The binder covers one face of a cupin domain, mostly β-strands with two loop residues at the edge. Aromatic side chains give this surface greasy ground, exposed strand backbone offers hydrogen bonds, and acidic residues add negative charge. The target is the (S)-ureidoglycine aminohydrolase cupin domain-containing protein from soybean (Glycine subgenus Soja), and the binder is a 90-residue minibinder. Every structure and every outcome here is computed, not measured, so whether any of these designs really binds is unknown.

Target sequence: MTPNKLYFHLSPDLTTVFFHLTPELTMSVESKPTELRLLELGVISWTKWGRAPGQYESHTEAQETYFLLRGRVKFIPKDSTYDPIEFGAGDLVTIPKGLTCTWDISVAVDAHYKFQP
Starting binder sequence: SALSPEEEAQQYSNILMDQMEFFASAPDMSPEERLRILRRRLMFMAGLTEAQAEEIAREAIRLMEAGEFNEEVAERLGERVLEFARRNRQ

A model of the two together, with the target as the first chain:
Amino acid sequence: MTPNKLYFHLSPDLTTVFFHLTPELTMSVESKPTELRLLELGVISWTKWGRAPGQYESHTEAQETYFLLRGRVKFIPKDSTYDPIEFGAGDLVTIPKGLTCTWDISVAVDAHYKFQP
Amino acid sequence: SALSPEEEAQQYSNILMDQMEFFASAPDMSPEERLRILRRRLMFMAGLTEAQAEEIAREAIRLMEAGEFNEEVAERLGERVLEFARRNRQ
């Protein structure tokens, strides 16, 4: 086990960073997905959500995918010794089931999200 | 970028519907686990206090377990969530 560093890799097309938070938990950030990809995912039909700046604890009970229209977030997994994972406007973020974390929001979030049990 | 009160209430109504669908997909989940999950979700997504979130979550789950949760209930509870969220921002 390599406890001192967050393991990550890029997808072959260089648009997505995968963060291997533990052997069991992987988070992804896809930068600026195309309109076609957003259409194929059905993002415009997902639930809208907004949240003011602040620090908020979250625990995921199922996979959650967020597409941020606006916002700036430093995402901090619980008990992590790694740098925060940063994402913002134009990012498609997939958060795995079973993750406890803090959202440190510096620019108010306006997003679509899908809860994927 | 700012949601109108009506849009914000609808957002909370939709969040409640999503959570009830999640609970329906996991029928073995205990009532205590449902309460904890929904309380945490309301605190995270809407900025409710623990007491406020507990109040809404207990009512939503009671109605769901009685077979009485529907879109009209979700809208009514969403308006209550809005009232709490706005109070907490003042």

Two binder helices make the modelled contacts. On helix 1, Gln11 packs on the target's Trp49, Ile15 on Tyr113, and Phe22 on Ala62, Phe115 and Pro117, while Asp18 hydrogen-bonds to Thr47 and Tyr113. On helix 2, Arg36 and Arg41 form salt bridges with the target's Glu61 and Glu64, Ile37 packs on Glu61, and Phe44 and Met45 cover the aromatic centre. Binder Glu33 sits near Glu61, a like charge.

Each mutant below is compared with the parent, meaning the best design so far. A mutant predicted to be better becomes the next parent; otherwise the parent stays.

**Mutant 1: Arg41Tyr with Phe44Ile**

Do Arg41Tyr and Phe44Ile together give the target a stronger partner than the parent?

Prediction: No, a much weaker one. In the parent, Arg41 pairs with the target's Glu64. Phe44 packs on Trp49, Tyr56, Ser58 and Trp103, and its backbone hydrogen-bonds to Arg51. The mutant's modelled complex is too uncertain to show what replaces these contacts. Losing a positive charge and an aromatic ring together plausibly hurts, but this pair cannot say which loss matters more.

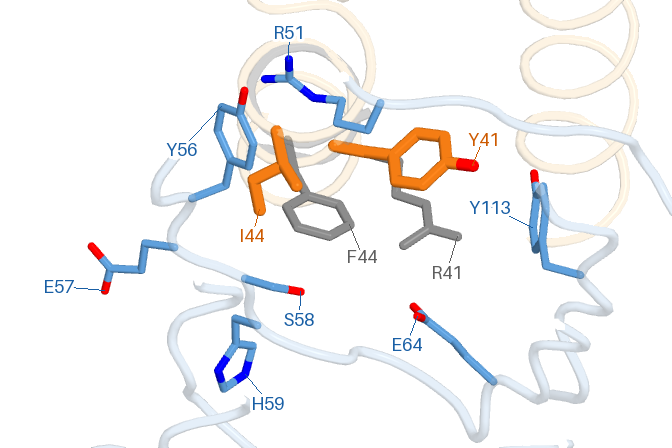
Arg41Tyr and Phe44Ile laid onto the parent's pose, old side chains gray, new ones orange, and target residues including Glu64, Tyr56 and Ser58 blue. Throughout, dashed lines are the polar contacts of just the one model drawn; only those that persist from model to model count as bonds in the text.

**Mutant 2: Arg40Gly**

Does Arg40Gly improve binding, or is it a liability?

Prediction: Neither; it's about neutral, and the parent stays. Arg40, on helix 2, only grazes the target's His59 and Glu61, and Gly40 makes no lasting contact at all. The likely reason is that there is little interaction to lose.

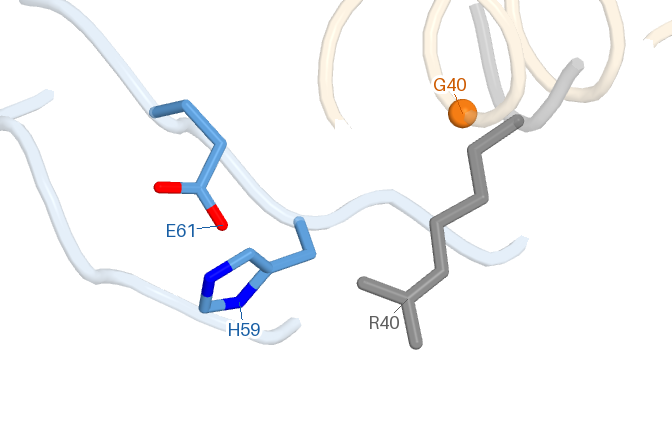
Arg40Gly, near target residues His59 and Glu61.

**Mutant 3: Phe44His**

Rate Phe44His as positive, negative, or null for affinity.

Prediction: Negative, most likely, and by a wide margin. Phe44 sits among the target's Trp49, Tyr56, Ser58 and Trp103. With His44 the model no longer settles on a reliable complex, so the new contacts cannot be read. Histidine keeps an aromatic ring, but a smaller and more polar one, which probably suits this greasy site poorly.

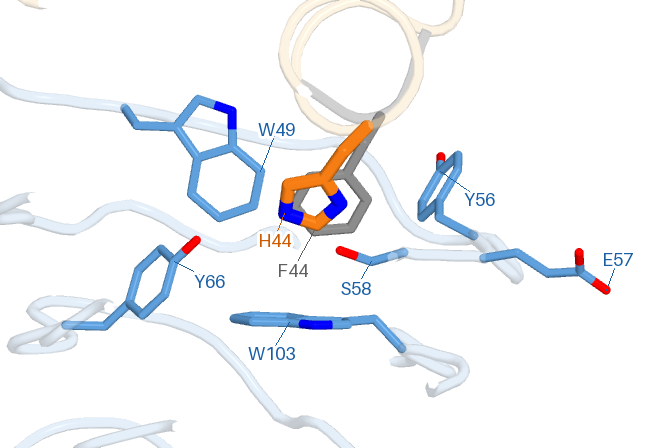
Phe44His, with target residues including Trp49, Tyr56 and Trp103.

**Mutant 4: Phe44Val**

Does Phe44Val sacrifice binding strength?

Prediction: Yes, a large share of it is sacrificed. The same packing against Trp49, Tyr56, Ser58 and Trp103 is at stake, and again no trustworthy complex emerges. Valine is nonpolar but small and without a ring, so greasiness alone does not seem to be enough here.

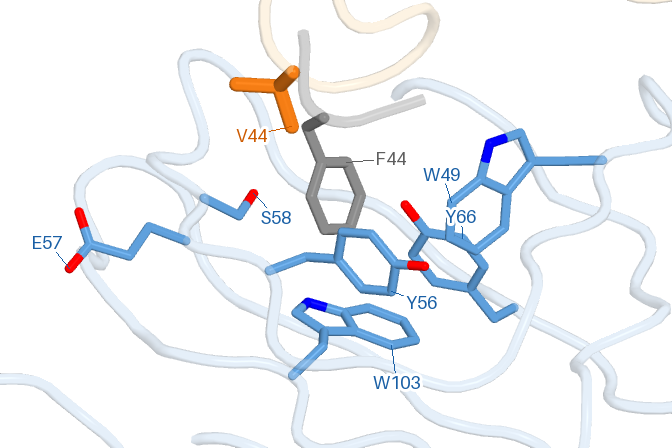
Phe44Val, with target residues including Trp49, Tyr56 and Trp103.

**Mutant 5: Phe22Gln**

Does the Phe22Gln mutant bind the target more tightly than the parent does?

Prediction: No, less tightly. Phe22, on helix 1, packs on the target's Ala62, Phe115 and Pro117. Gln22 still touches Phe115 and Pro117, and its side chain hydrogen-bonds to the backbone of Phe115, but the Ala62 contact goes. Elsewhere, Met45 gains packing on Phe115 while Asp18 loses its hydrogen bonds to Thr47 and Tyr113. A polar side chain is probably a poor trade at this largely nonpolar spot.

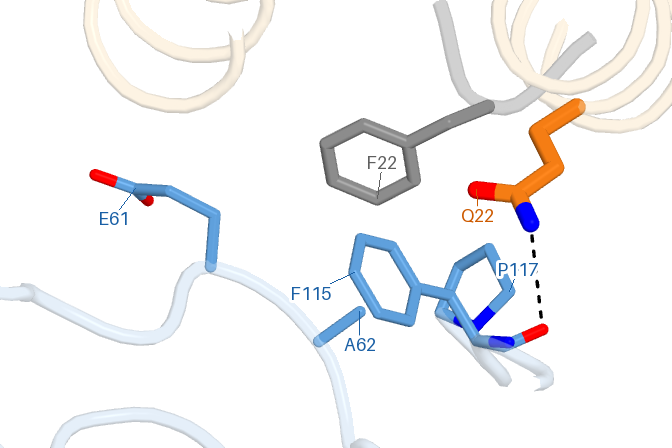
Phe22Gln, with target residues Glu61, Ala62, Phe115 and Pro117.

**Mutant 6: Leu3Ile**

Does Leu3Ile favour binding or disfavour it?

Prediction: It favours it, so Ile3 is carried into the new parent. Residue 3 lies in the loop before helix 1, and neither Leu3 nor Ile3 holds a steady contact with the target in this comparison. The two side chains are close in size and greasiness, and the contacts do not explain the gain.

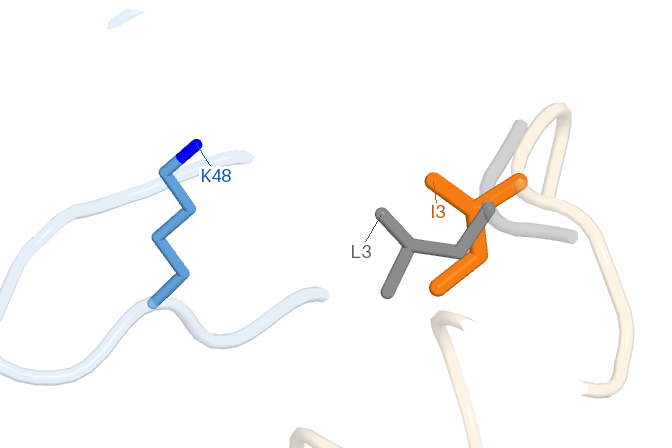
Leu3Ile, near target residue Lys48.

**Mutant 7: Gln11His with Ala46Val**

Do Gln11His and Ala46Val together give the target a stronger partner than the parent?

Prediction: No, a weaker one. In the current parent, Gln11 packs on the target's Lys48, and His11 does the same. On helix 2, Ala46 and Val46 alike come only marginally near Arg51. The listed contacts are unchanged, so they neither explain the loss nor show which mutation causes it.

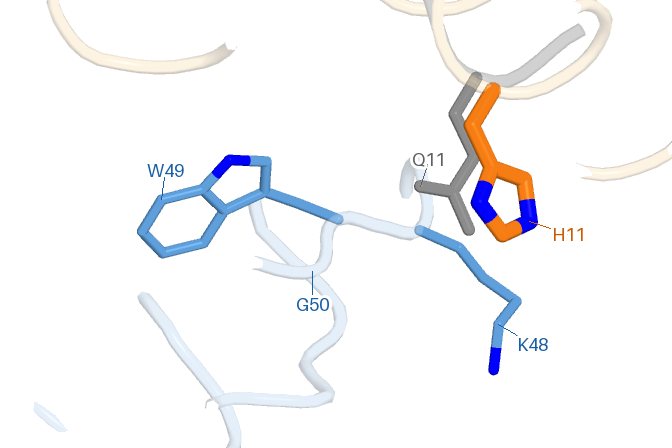
Gln11His, with target residues Lys48, Trp49 and Gly50.

**Mutant 8: Gln19Val with Met45Phe**

Do Gln19Val and Met45Phe improve binding, or are they a liability?

Prediction: They're a liability, and a large one. On helix 1, residue 19 has only slight contact with the target's Phe115 before and after. On helix 2, Phe45 keeps both the packing of Met45 on Trp49 and Tyr113 and the backbone hydrogen bond to Trp49. Phenylalanine is more rigid than methionine and may fit less well, but the contacts do not show this, and the two mutations are not separated.

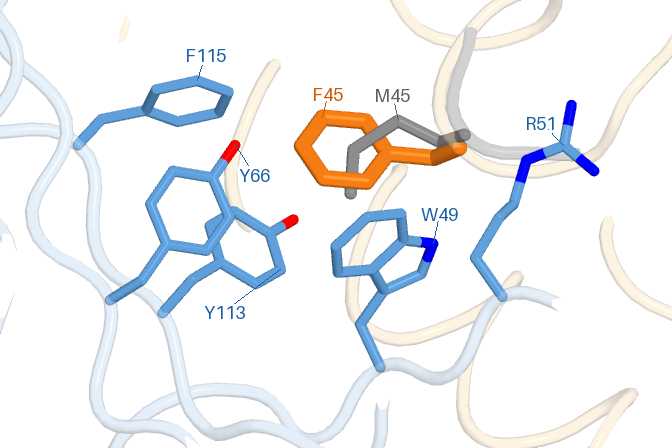
Met45Phe, with target residues including Trp49, Tyr113 and Phe115.

**Mutant 9: Ile37Leu**

Rate Ile37Leu as positive, negative, or null for affinity.

Prediction: Negative, most likely. Ile37, on helix 2, packs on the target's Glu61, and Leu37 does too. The side chains are equally greasy and differ only in where they branch, so shape may matter, though the contacts leave the loss unexplained.

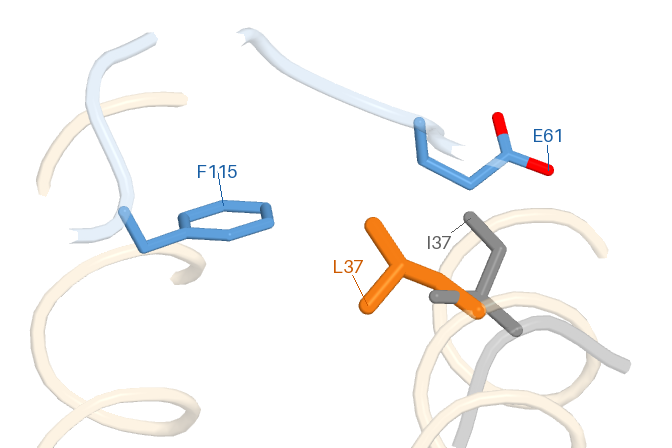
Ile37Leu, with target residues Glu61 and Phe115.

**Mutant 10: Arg41Glu**

Does Arg41Glu sacrifice binding strength?

Prediction: Yes, a great deal of it. Arg41 forms a salt bridge with the target's Glu64 and packs on Phe115. Glu41 instead places a negative charge beside Glu64, and repulsion is the likely problem. Asp18 also loses its hydrogen bond to Tyr113, while Arg36 gains packing on Glu61.

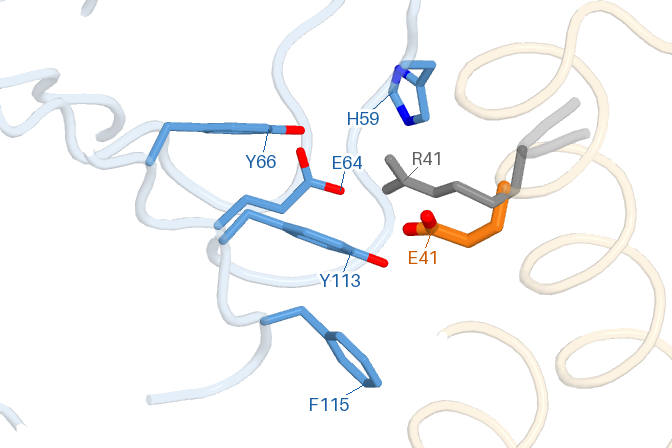
Arg41Glu, with target residues including Glu64, Tyr113 and Phe115.

**Mutant 11: Asp18Phe**

Does the Asp18Phe mutant bind the target more tightly than the parent does?

Prediction: No, far less tightly. Asp18, on helix 1, hydrogen-bonds to the target's Thr47 and Tyr113. Phe18 replaces those bonds with packing on Thr47 and Phe115. The change from a small, charged side chain to a bulky, greasy one seems not to suit this spot.

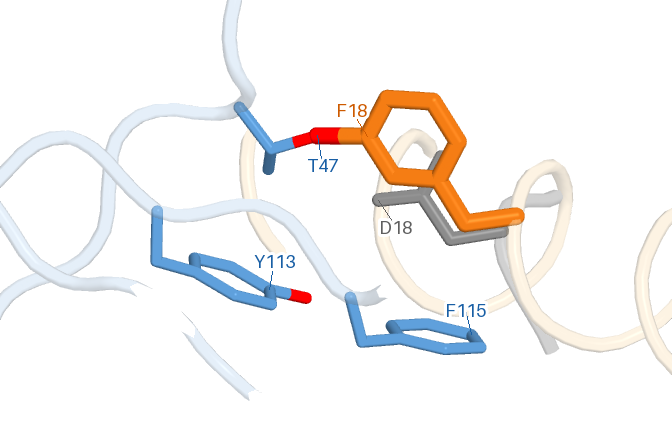
Asp18Phe, with target residues Thr47, Tyr113 and Phe115.

**Mutant 12: Gln11Leu**

Does Gln11Leu favour binding or disfavour it?

Prediction: It favours it, and Leu11 joins the new parent. Gln11 packs on the target's Lys48, whereas Leu11 packs on Thr47, Trp49 and Tyr113. A nonpolar side chain probably suits these aromatic neighbours better. Around it, Asn14 gains a hydrogen bond to Thr47 and Asp18 packs on Phe115, but Ile15 loses Tyr113 and Asp18 loses its bonds to Thr47 and Tyr113. Those two bonds are therefore not indispensable.

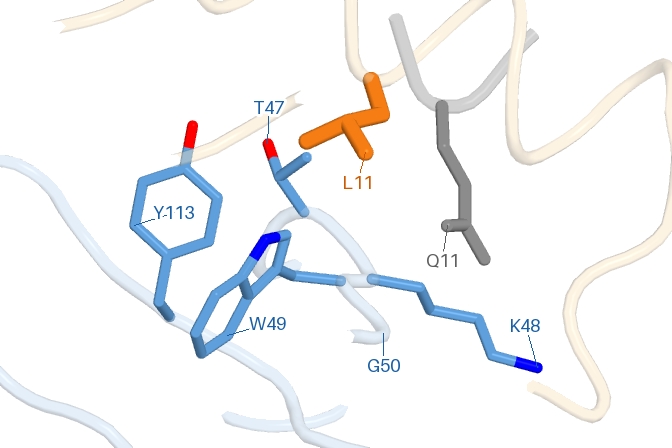
Gln11Leu, with target residues including Thr47, Trp49 and Tyr113.

**Mutant 13: Phe22Tyr**

Does Phe22Tyr give the target a stronger partner than the parent?

Prediction: No, a much weaker one. Phe22 now packs on the target's Glu61, Phe115 and Pro117. Tyr22 keeps the last two, and its side chain hydrogen-bonds to the backbone of Glu61. The extra bond does not rescue the design; the added polar hydroxyl is probably unwelcome here.

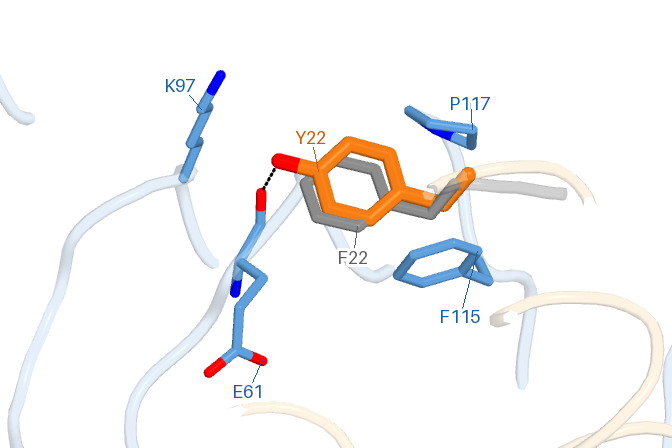
Phe22Tyr, with target residues including Glu61, Phe115 and Pro117.

**Mutant 14: Met45Glu**

Does Met45Glu improve binding, or is it a liability?

Prediction: It's a severe liability. Met45 packs on the target's Trp49 and Tyr113, and its backbone hydrogen-bonds to Trp49. For Glu45 the model gives no dependable placement. A negative charge is likely a poor match for a site lined by aromatic rings.

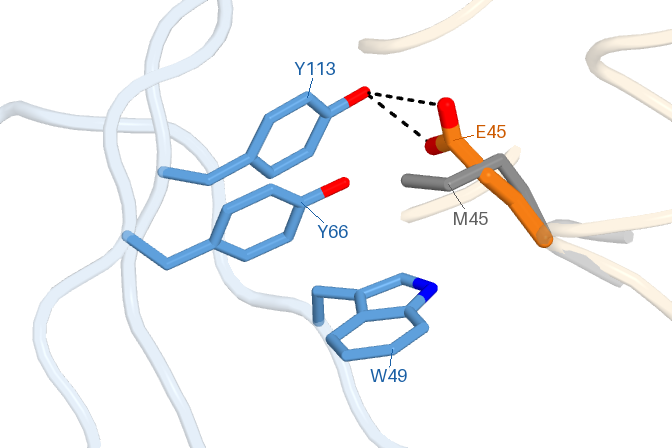
Met45Glu, with target residues Trp49, Tyr66 and Tyr113.

**Mutant 15: Arg41Val**

Rate Arg41Val as positive, negative, or null for affinity.

Prediction: Negative, most likely, and strongly so. Arg41's salt bridge with the target's Glu64 cannot form with uncharged valine, and the modelled complex becomes unreliable. Loss of the positive charge is the likely reason.

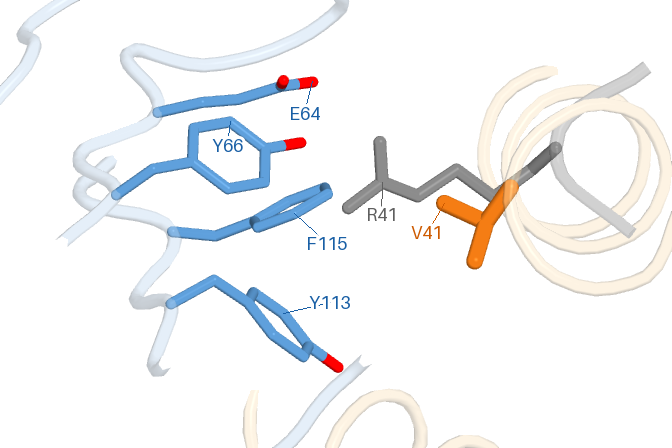
Arg41Val, with target residues including Glu64, Tyr113 and Phe115.

**Mutant 16: Gln19Met with Phe22Leu**

Do Gln19Met and Phe22Leu together sacrifice binding strength?

Prediction: No, strength improves, and both mutations are carried forward. Gln19 barely meets the target's Phe115, while Met19 packs against it. Leu22 keeps Glu61 and Phe115 but gives up Pro117. Arg40 also gains a hydrogen bond to His59. More nonpolar contact with Phe115 may help, but the pair's gain cannot be divided between its members.

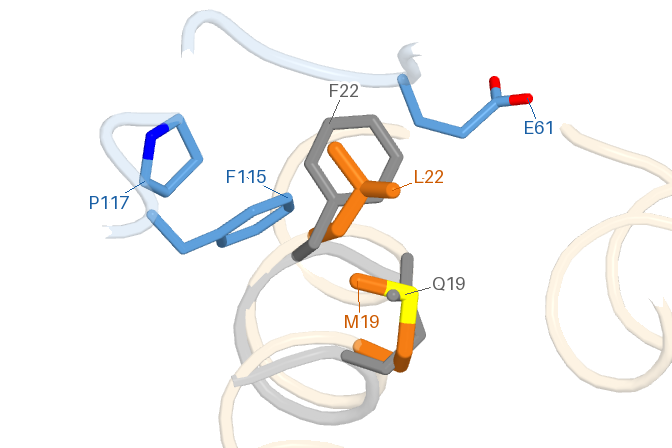
Gln19Met and Phe22Leu, with target residues Glu61, Phe115 and Pro117.

**What this target wants from a binder**

The last mutant is the overall best, carrying Leu3Ile, Gln11Leu, Gln19Met and Phe22Leu, and it is predicted to be far better than the starting design.

Final binder sequence: SAISPEEEAQLYSNILMDMMELFASAPDMSPEERLRILRRRLMFMAGLTEAQAEEIAREAIRLMEAGEFNEEVAERLGERVLEFARRNRQ

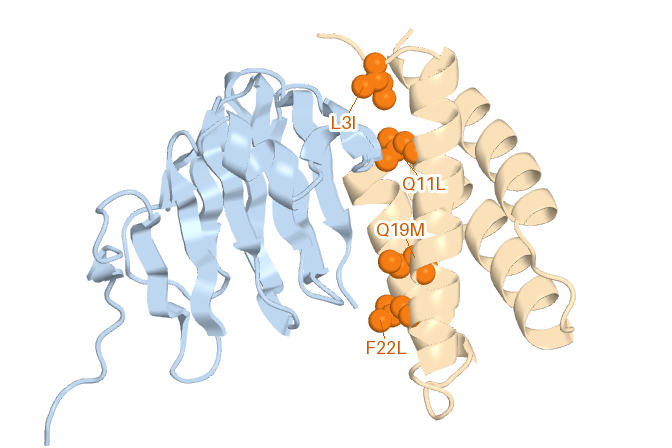
The whole final complex, target pale blue and binder pale orange, with side chains that differ from the start as orange spheres.

The predictions favor a greasy centre flanked by positive charge. Position 44 carries the most packing and wants phenylalanine: isoleucine (tested only alongside Arg41Tyr), valine and histidine all do far worse. Position 45 favors methionine over glutamate, and probably over phenylalanine, which was tried only with Gln19Val. Position 41 wants arginine facing the target's Glu64; glutamate and valine both fail badly there.

On helix 1, leucine suits position 11, beside Trp49 and Tyr113. Position 22 wants a purely nonpolar side chain: glutamine and tyrosine both lose, while leucine works together with Met19. Position 18 is better as aspartate than phenylalanine, even though its original hydrogen bonds can be spared.

Subtler preferences, for isoleucine at 3 and 37, are not explained by the contacts, although Ile3 does pack on Lys48 in the final model. Position 40 tolerated glycine in the starting design, but Arg40 now bonds to His59, so that tolerance may no longer hold. Above all, the predictions advise against negative charge near Glu64 and against polar groups in the aromatic centre.